# Designing a minibinder against a Porphyromonas polyketide cyclase

The target is a polyketide cyclase from Porphyromonas, possibly one domain of the protein.

Target sequence: MKTFSSPEFPIKLDIPAVHSFLTDLTKVEPLIAKFGGEKVQTLSASEGELKLKVKTLGEVGLKLIDVAPNCITYQGVSTPIPLRLRIELTEREGKNYGQLLVDADVPPFLVGMVRGRIEPNLTKLGEIFGNTDLSEYLK

The binder is a helical protein of 79 residues.

Starting binder: MSEEEREEKIAELREDVDAARYFLKNKGGADPKDYRGVIFFFEASIKEVEDSKDPELQKLKKKLRKLLNKIREKLKERQ

Co-folded model of the target and the binder:
């Protein structure tokens, strides 16, 4: 498996609040729907599993599989290649940061091409995450 | 689509076409799992531009689709 990542991005909320948000996919779903637009359709959402229809991927899911204080891990479900999404949360000098990571079983031949296309998108998703007032999504 | 976005997609599809040609010439012995991943990757690229009316994007899409079909045929021969 190869790992692709965003740069670190600042987070406005404290780590426990962000962690609570990320570990309940019914809270995450509205954010994905808002920013996914026409490319993403929610098929179902529960605390531990989110099922989506994504334009370029088809019907896929994310299942919460690991919860640590500083790292949340989702497993891709029905994804064309095996993948995991990880979100790492870090506090340094009174400031909070996040980082998006994707572990994917990409054919070695394509790793460079995939990195060049996926990492800019992860960067954009991190910016969206960092600029969003998550307090509106925490109830 | 902005001219900048158009030029980026054209560059990406040209890269895809070159990569597909290289794979057919040099990676015939790849694992079936790698074939399926390559097929998925190029299929996703085609889907991104499926609805475009741009002549250059449509031309590159058609080239990539032909190469993808050859890759699928080689996978069948290995199974």
């Amino acid at each position: 498996m190869k790992t692709f990542s965003s740069p670190e991005f600042p987070i406005k909320l404290d780590i426990p609040a962000v962690h609570s948000f990320l570990t309940d996919l019914t809270k995450v779903e509205p954010l994905i729907a808002k920013f996914g637009g026409e490319k993403v359709q929610t098929l179902s959402a529960s605390e531990g599993e989110l099922k989506l229809k994504v334009k370029t991927l088809g019907e896929v899911g994310l299942k919460l599989i690991d919860v640590a204080p500083n790292c949340i891990t989702y497993q891709g479900v029905s994804t064309p290649i095996p993948l995991r999404l990880r979100i790492e949360l870090t506090e340094r000098e009174g400031k909070n940061y996040g980082q998006l990571l994707v572990d994917a079983d990409v054919p070695p031949f394509l790793v460079g091409m995939v990195r060049g296309r996926i990492e800019p998108n992860l960067t954009k998703l991190g910016e969206i995450f960092g600029n969003t007032d998550l307090s509106e999504y925490l109830k | 689509m902005s001219e900048e976005e158009r030029e980026e997609k054209i560059a990406e599809l040209r890269e895809d076409v070159d990569a597909a040609r290289y794979f057919l010439k040099n990676k015939g012995g790849a694992d079936p799992k790698d074939y399926r991943g390559v097929i998925f990757f190029f299929e996703a690229s085609i889907k991104e531009v499926e609805d475009s009316k741009d002549p250059e994007l449509q031309k590159l899409k058609k080239k990539l689709r032909k190469l993808l079909n050859k890759i699928r045929e080689k996978l069948k021969e290995r199974q």

The target's site includes a helix bearing Phe109, Leu110, Met113, Val114 and Arg117, the preceding loop from Asp105 to Pro107, and a neighbouring patch around Thr56, Leu57, Pro80 and Ile81. Every structure and binding outcome here is computed, not measured. Mutations always refer to the binder, and each round builds on the current lead, initially the starting design.

## Round 1

Binder Ala19, in helix 1, rests against target Phe109 and Met113, so what does A19K do? The prediction is essentially unchanged, and the lead stays. Lysine trades Met113 for target Leu110, perhaps an even exchange of hydrophobic contact.

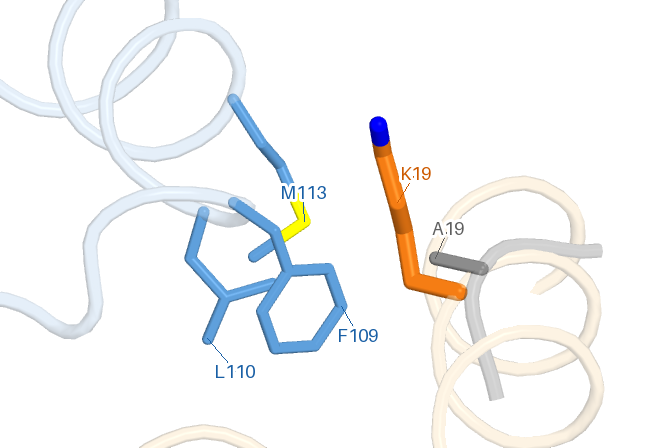
A19K beside target Phe109, Leu110 and Met113, with the old side chain gray, the new one orange and target residues blue. The close-ups each come from a single predicted structure, whose polar contacts are dashed; the text follows the consensus of the predictions, so the two can differ.

## Round 2

Does K47R matter, where the lysine in helix 2 lies against target Thr56? It scores level and is not kept. Arginine adds a hydrogen bond to Thr56's backbone, which may merely replace one with water.

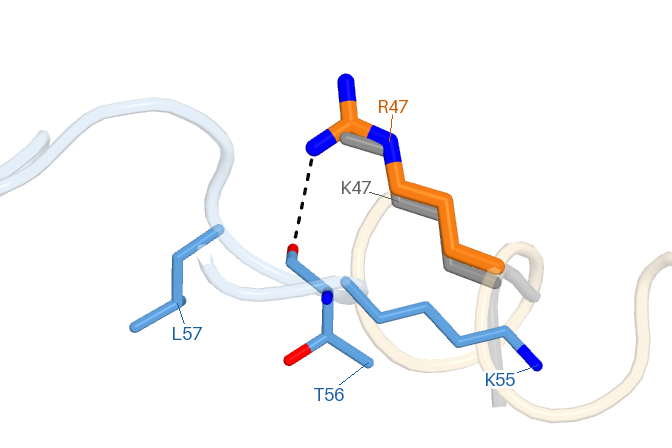
K47R beside target Lys55, Thr56 and Leu57.

## Round 3

Binder Phe41, in helix 2, touches target Leu110, Met113, Val114 and Arg117. What follows from F41I? It comes out ahead in the prediction and becomes the current lead. Isoleucine leaves those residues for target Ile81, while binder Val38 shifts from target Leu110 to Phe109. The smaller, branched side chain may fit this hydrophobic spot better than a rigid ring.

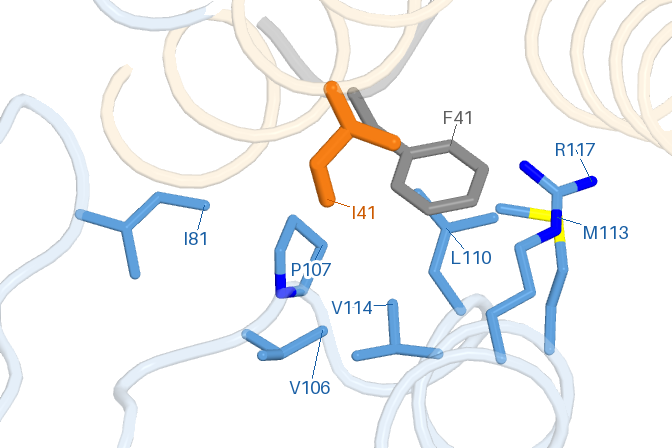
F41I among target Ile81, Leu110, Met113, Val114 and Arg117.

## Round 4

What happens when F23L replaces a helix 1 ring lying against target Phe109? The prediction hardly moves, so the lead stands. Leucine keeps the contact, suggesting that aromaticity is optional here.

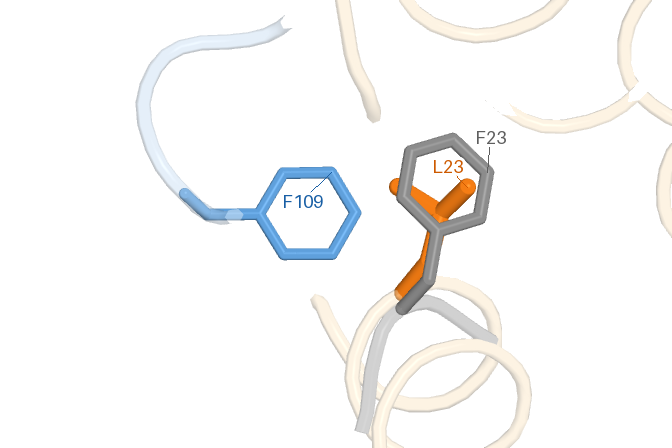
F23L beside target Phe109.

## Round 5

How do A19K, K47R, E48A and K74R fare together? Binder Ala19 now only grazes target Phe109 and Leu110, binder Lys47 and Glu48 meet target Thr56, and binder Lys74 has no lasting contact.

The result is a predicted gain, and all four enter the current lead. Lys19 settles against Phe109 and Leu110, Arg47 stays on Thr56, Ala48 nearly lets go, and Arg74 remains away from the target. Binder Ile41 also reaches Leu110. Fuller hydrophobic packing may explain the gain, but no single mutation can claim it.

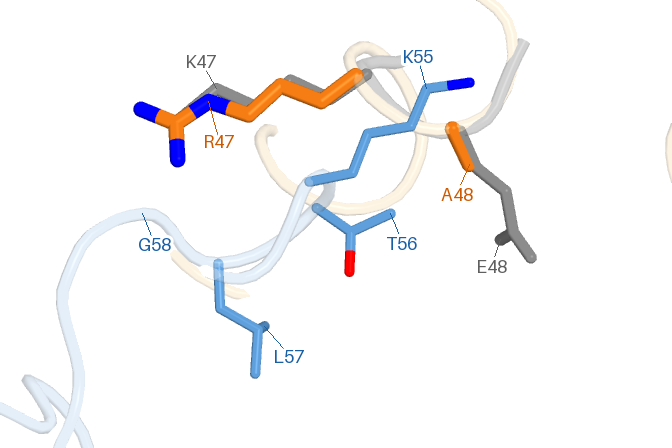
K47R and E48A near target Lys55, Thr56, Leu57 and Gly58.

## Round 6

In binder helix 2, Val38 touches target Pro107 and Phe109, Phe42 touches Leu110, and Ser45 and Ala48 brush Arg117 and Thr56 respectively. What comes of V38D, F42D, S45A and A48Q?

The variant scores far below the lead and is dropped. No reliable binding arrangement emerges. Placing aspartates against hydrophobic surface probably costs too much, since they must shed water without finding charged partners.

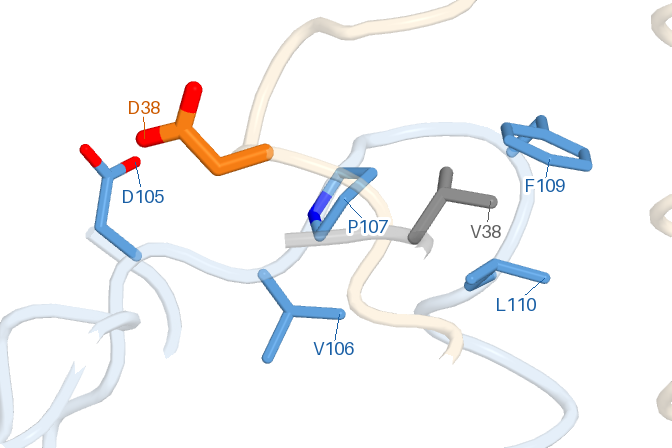
V38D laid onto the earlier pose, near target Pro107, Phe109 and Leu110.

## Round 7

Can Q58R have an effect from helix 3, where the glutamine makes no steady target contact? The prediction is flat and the lead remains. Arginine finds no partner either.

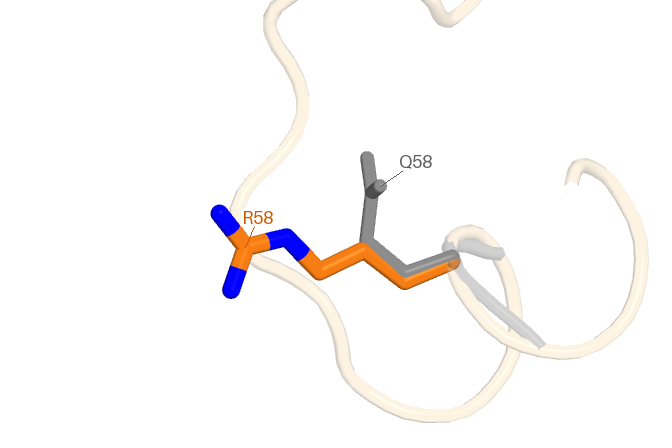
Q58R, with no target residue close enough to draw.

## Round 8

Binder Asp16 forms a salt bridge with target Arg117, Lys19 touches Phe109 and Leu110, Ile41 touches Ile81 and Leu110, and Ala44 meets Thr56. Where do D16S, K19A, I41F and A44V leave us?

They come out behind in the prediction and are discarded. Ser16 offers Arg117 only a hydrogen bond, Ala19 moves to Met113, and Val44 skims Thr56 and Leu57. Phe41 returns to the target helix and loses Ile81. Undoing round 3 plausibly contributes, though the other mutations may too.

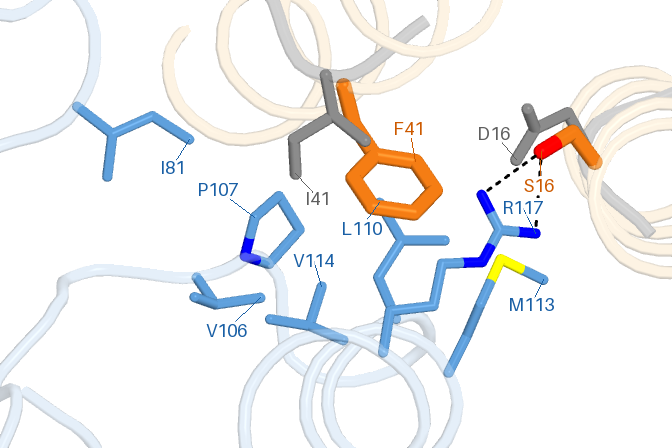
I41F and D16S near target Ile81, Leu110, Met113, Val114 and Arg117.

## Round 9

What about D16Q, F23D, V38W and R47N? Binder Asp16 pairs with target Arg117, Phe23 touches Phe109, Val38 touches Pro107 and Phe109, and Arg47 meets Thr56.

This is a predicted loss, so the lead holds. The binder shifts, with Trp38 lying on target Phe109, Leu110 and Met113, and Asn47 hydrogen-bonding to target Lys39, Lys55 and Thr56. Gln16 moves to Met113, Asp23 scarcely reaches Phe109, and binder Glu12 replaces Glu15 in pairing with Arg117. The new contacts apparently fail to repay those disturbed.

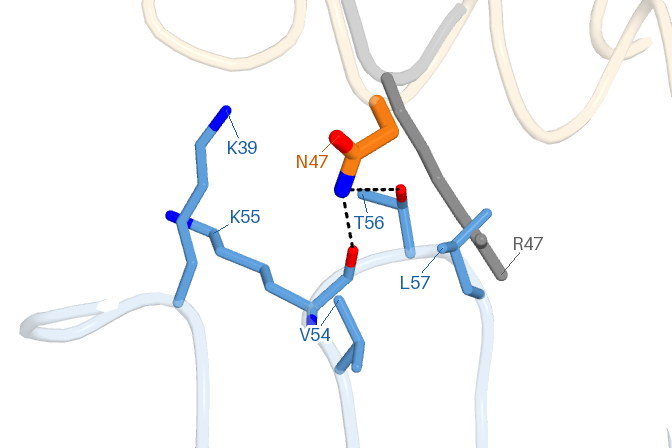
R47N near target Lys39, Lys55, Thr56 and Leu57, with the old binder laid onto the new pose.

## Round 10

What does A44V do alone, given that the alanine sits against target Thr56? It ties in the prediction and is left out. Valine only skims target Thr56 and Leu57, so its extra bulk seems to buy nothing.

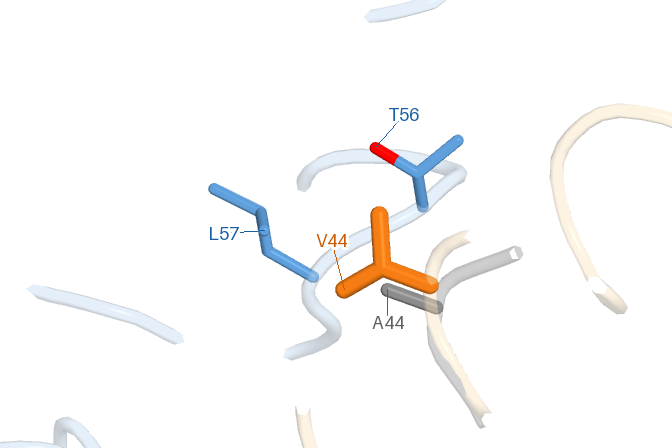
A44V beside target Thr56 and Leu57.

## Round 11

Binder Asp16 pairs with target Arg117, Val38 touches Pro107 and Phe109, Ala44 meets Thr56, and Lys27, in a loop, has no regular partner. How do D16A, K27Y, V38A and A44V compare?

They score about even, leaving the lead in place. Ala16 loses the salt bridge and Ala38 keeps only Phe109, but Tyr27 reaches Phe109 and Val44 rests on target Leu57. Gains and losses may cancel.

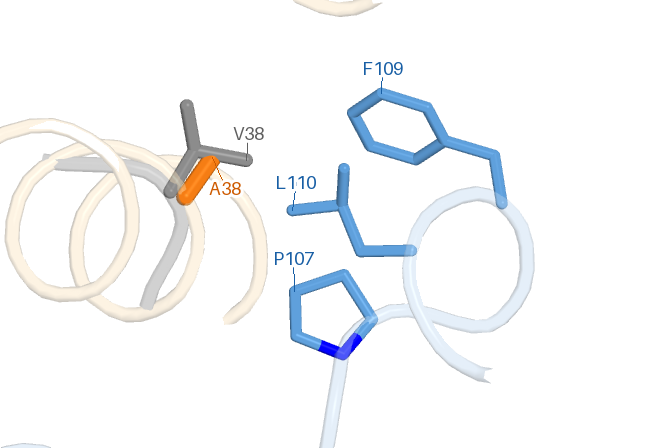
V38A beside target Pro107, Phe109 and Leu110.

## Round 12

Binder Lys59, in helix 3, has no stable target contact, so will K59R register? No real change is predicted, and it is not adopted. Arginine keeps the charge and likewise stays off the interface.

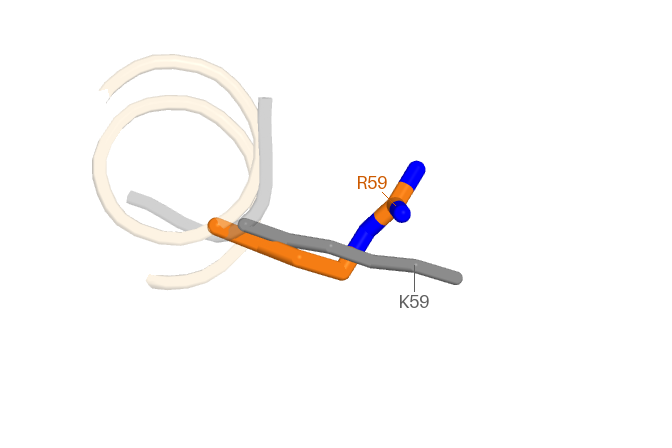
K59R, with no target residue within drawing range.

## Round 13

Binder Glu12 touches target Arg117 and makes a backbone hydrogen bond to it, Phe23 touches Phe109, Lys33 forms a salt bridge with Asp105, and Ile41 touches Ile81 and Leu110. What follows from E12I, F23A, K33P and I41V?

A large predicted loss rules the set out. Ile12 and Ala23 keep their partners, but Pro33 loses Asp105, and Val41 trades Ile81 for target Val114. The missing salt bridge and smaller hydrophobic side chains may both matter, although the contacts do not fully explain so steep a fall.

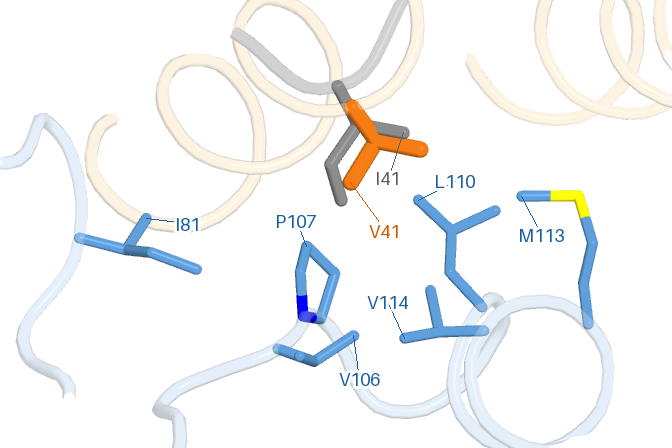
I41V among target Ile81, Leu110, Met113 and Val114.

## Round 14

Does L68I matter, at a helix 3 position without steady target contact? The variant scores alongside the lead, which stays. Isoleucine also remains off the interface, and a new hydrogen bond from binder Ser45 to target Arg117 brings no evident benefit.

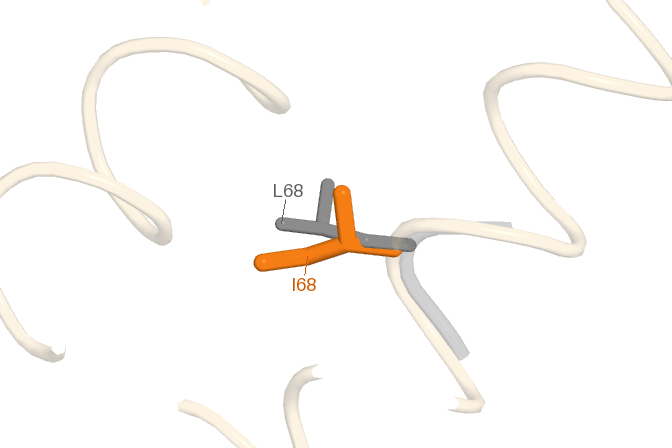
L68I, with no target residue near enough to show.

## Round 15

Binder Glu15 touches target Met113 and pairs with Arg117, Val38 touches Pro107 and Phe109, Ile41 touches Ile81 and Leu110, and Ala44 meets Thr56. What do E15K, V38N, I41F and A44M produce?

They come out far behind in the prediction and are set aside. The binder has no dependable placement. Charge repulsion near Arg117, a polar amide on hydrophobic surface and crowding from larger side chains could all contribute.

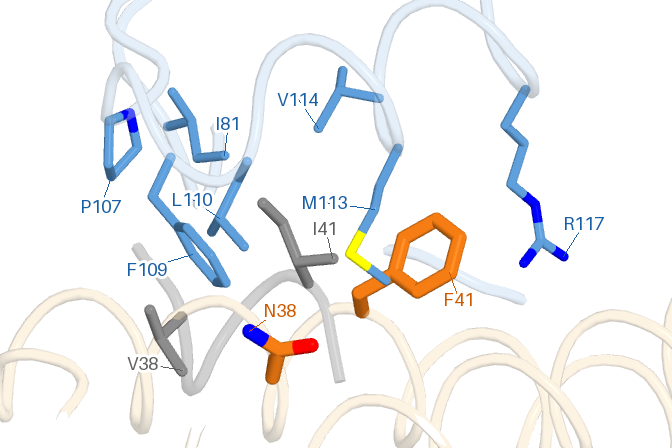
I41F and V38N near target Ile81, Pro107, Phe109, Leu110 and Arg117.

## Round 16

And V38A alone, trimming the valine that touches target Pro107 and Phe109? The prediction holds steady, as does the lead. Alanine gives up Pro107 but keeps Phe109, suggesting that a small nonpolar residue suffices.

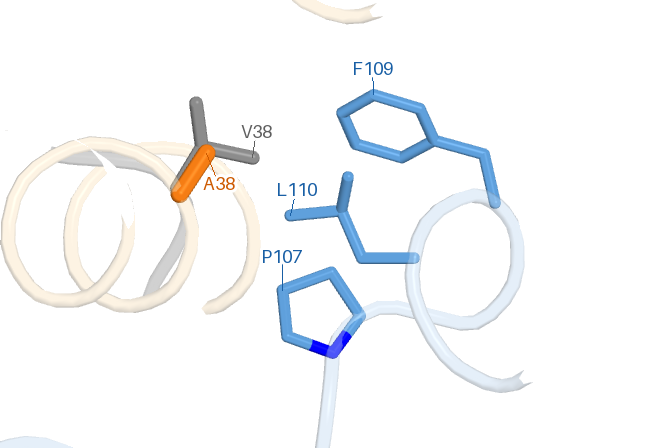
V38A near target Pro107, Phe109 and Leu110.

## Round 17

Binder Glu15 touches target Met113 and forms a salt bridge with Arg117, so how does E15D fare? It scores about the same and is not retained. Aspartate loses Met113 but keeps the bridge, so charge may matter more than length.

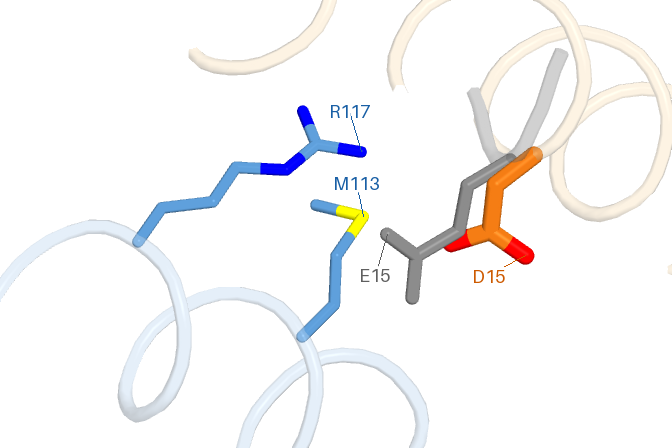
E15D beside target Met113 and Arg117.

## What this target wants

The best design is the round 5 lead, carrying A19K, F41I, K47R, E48A and K74R. It scores above the start, with a confidently predicted interface.

Final binder: MSEEEREEKIAELREDVDKARYFLKNKGGADPKDYRGVIFIFEASIRAVEDSKDPELQKLKKKLRKLLNKIRERLKERQ

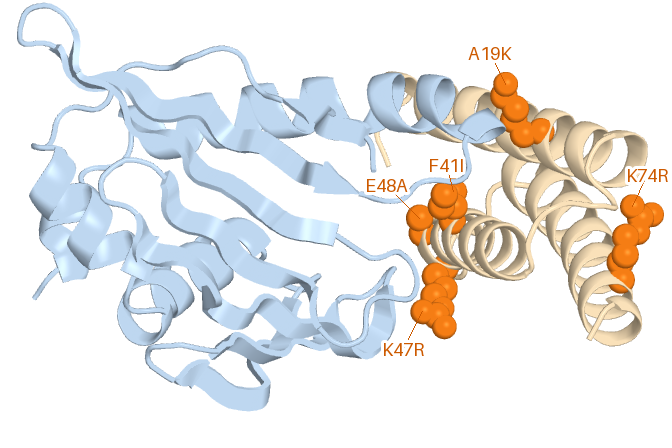
The final complex, with the target pale blue, the binder pale orange and side chains changed from the start as orange spheres.

The predictions favor a hydrophobic centre of well-fitted side chains. Isoleucine at binder position 41, against target Ile81 and Leu110, is the only mutation with a predicted gain on its own. Around it, binder Phe40 covers target Leu57, Pro80 and Ile81, and binder Phe42 covers Leu110. Target Phe109 is met by binder Lys19, Tyr22, Phe23 and Val38, with leucine tolerated at 23 and alanine at 38.

At the edges, the favored design keeps acidic binder residues 15 and 16 facing target Arg117, and binder Lys33 facing target Asp105, though the bridge from 16 was lost without predicted cost in one combination. Binder Ala44 and Arg47 rest on target Thr56. Conservative single mutations in helix 3 make no predicted difference.

The predictions argue against phenylalanine at binder position 41. More tentatively, because these appeared only in combinations, they disfavor polar or bulky residues at 38, aspartate at 23 or 42, lysine at 15 and proline at 33.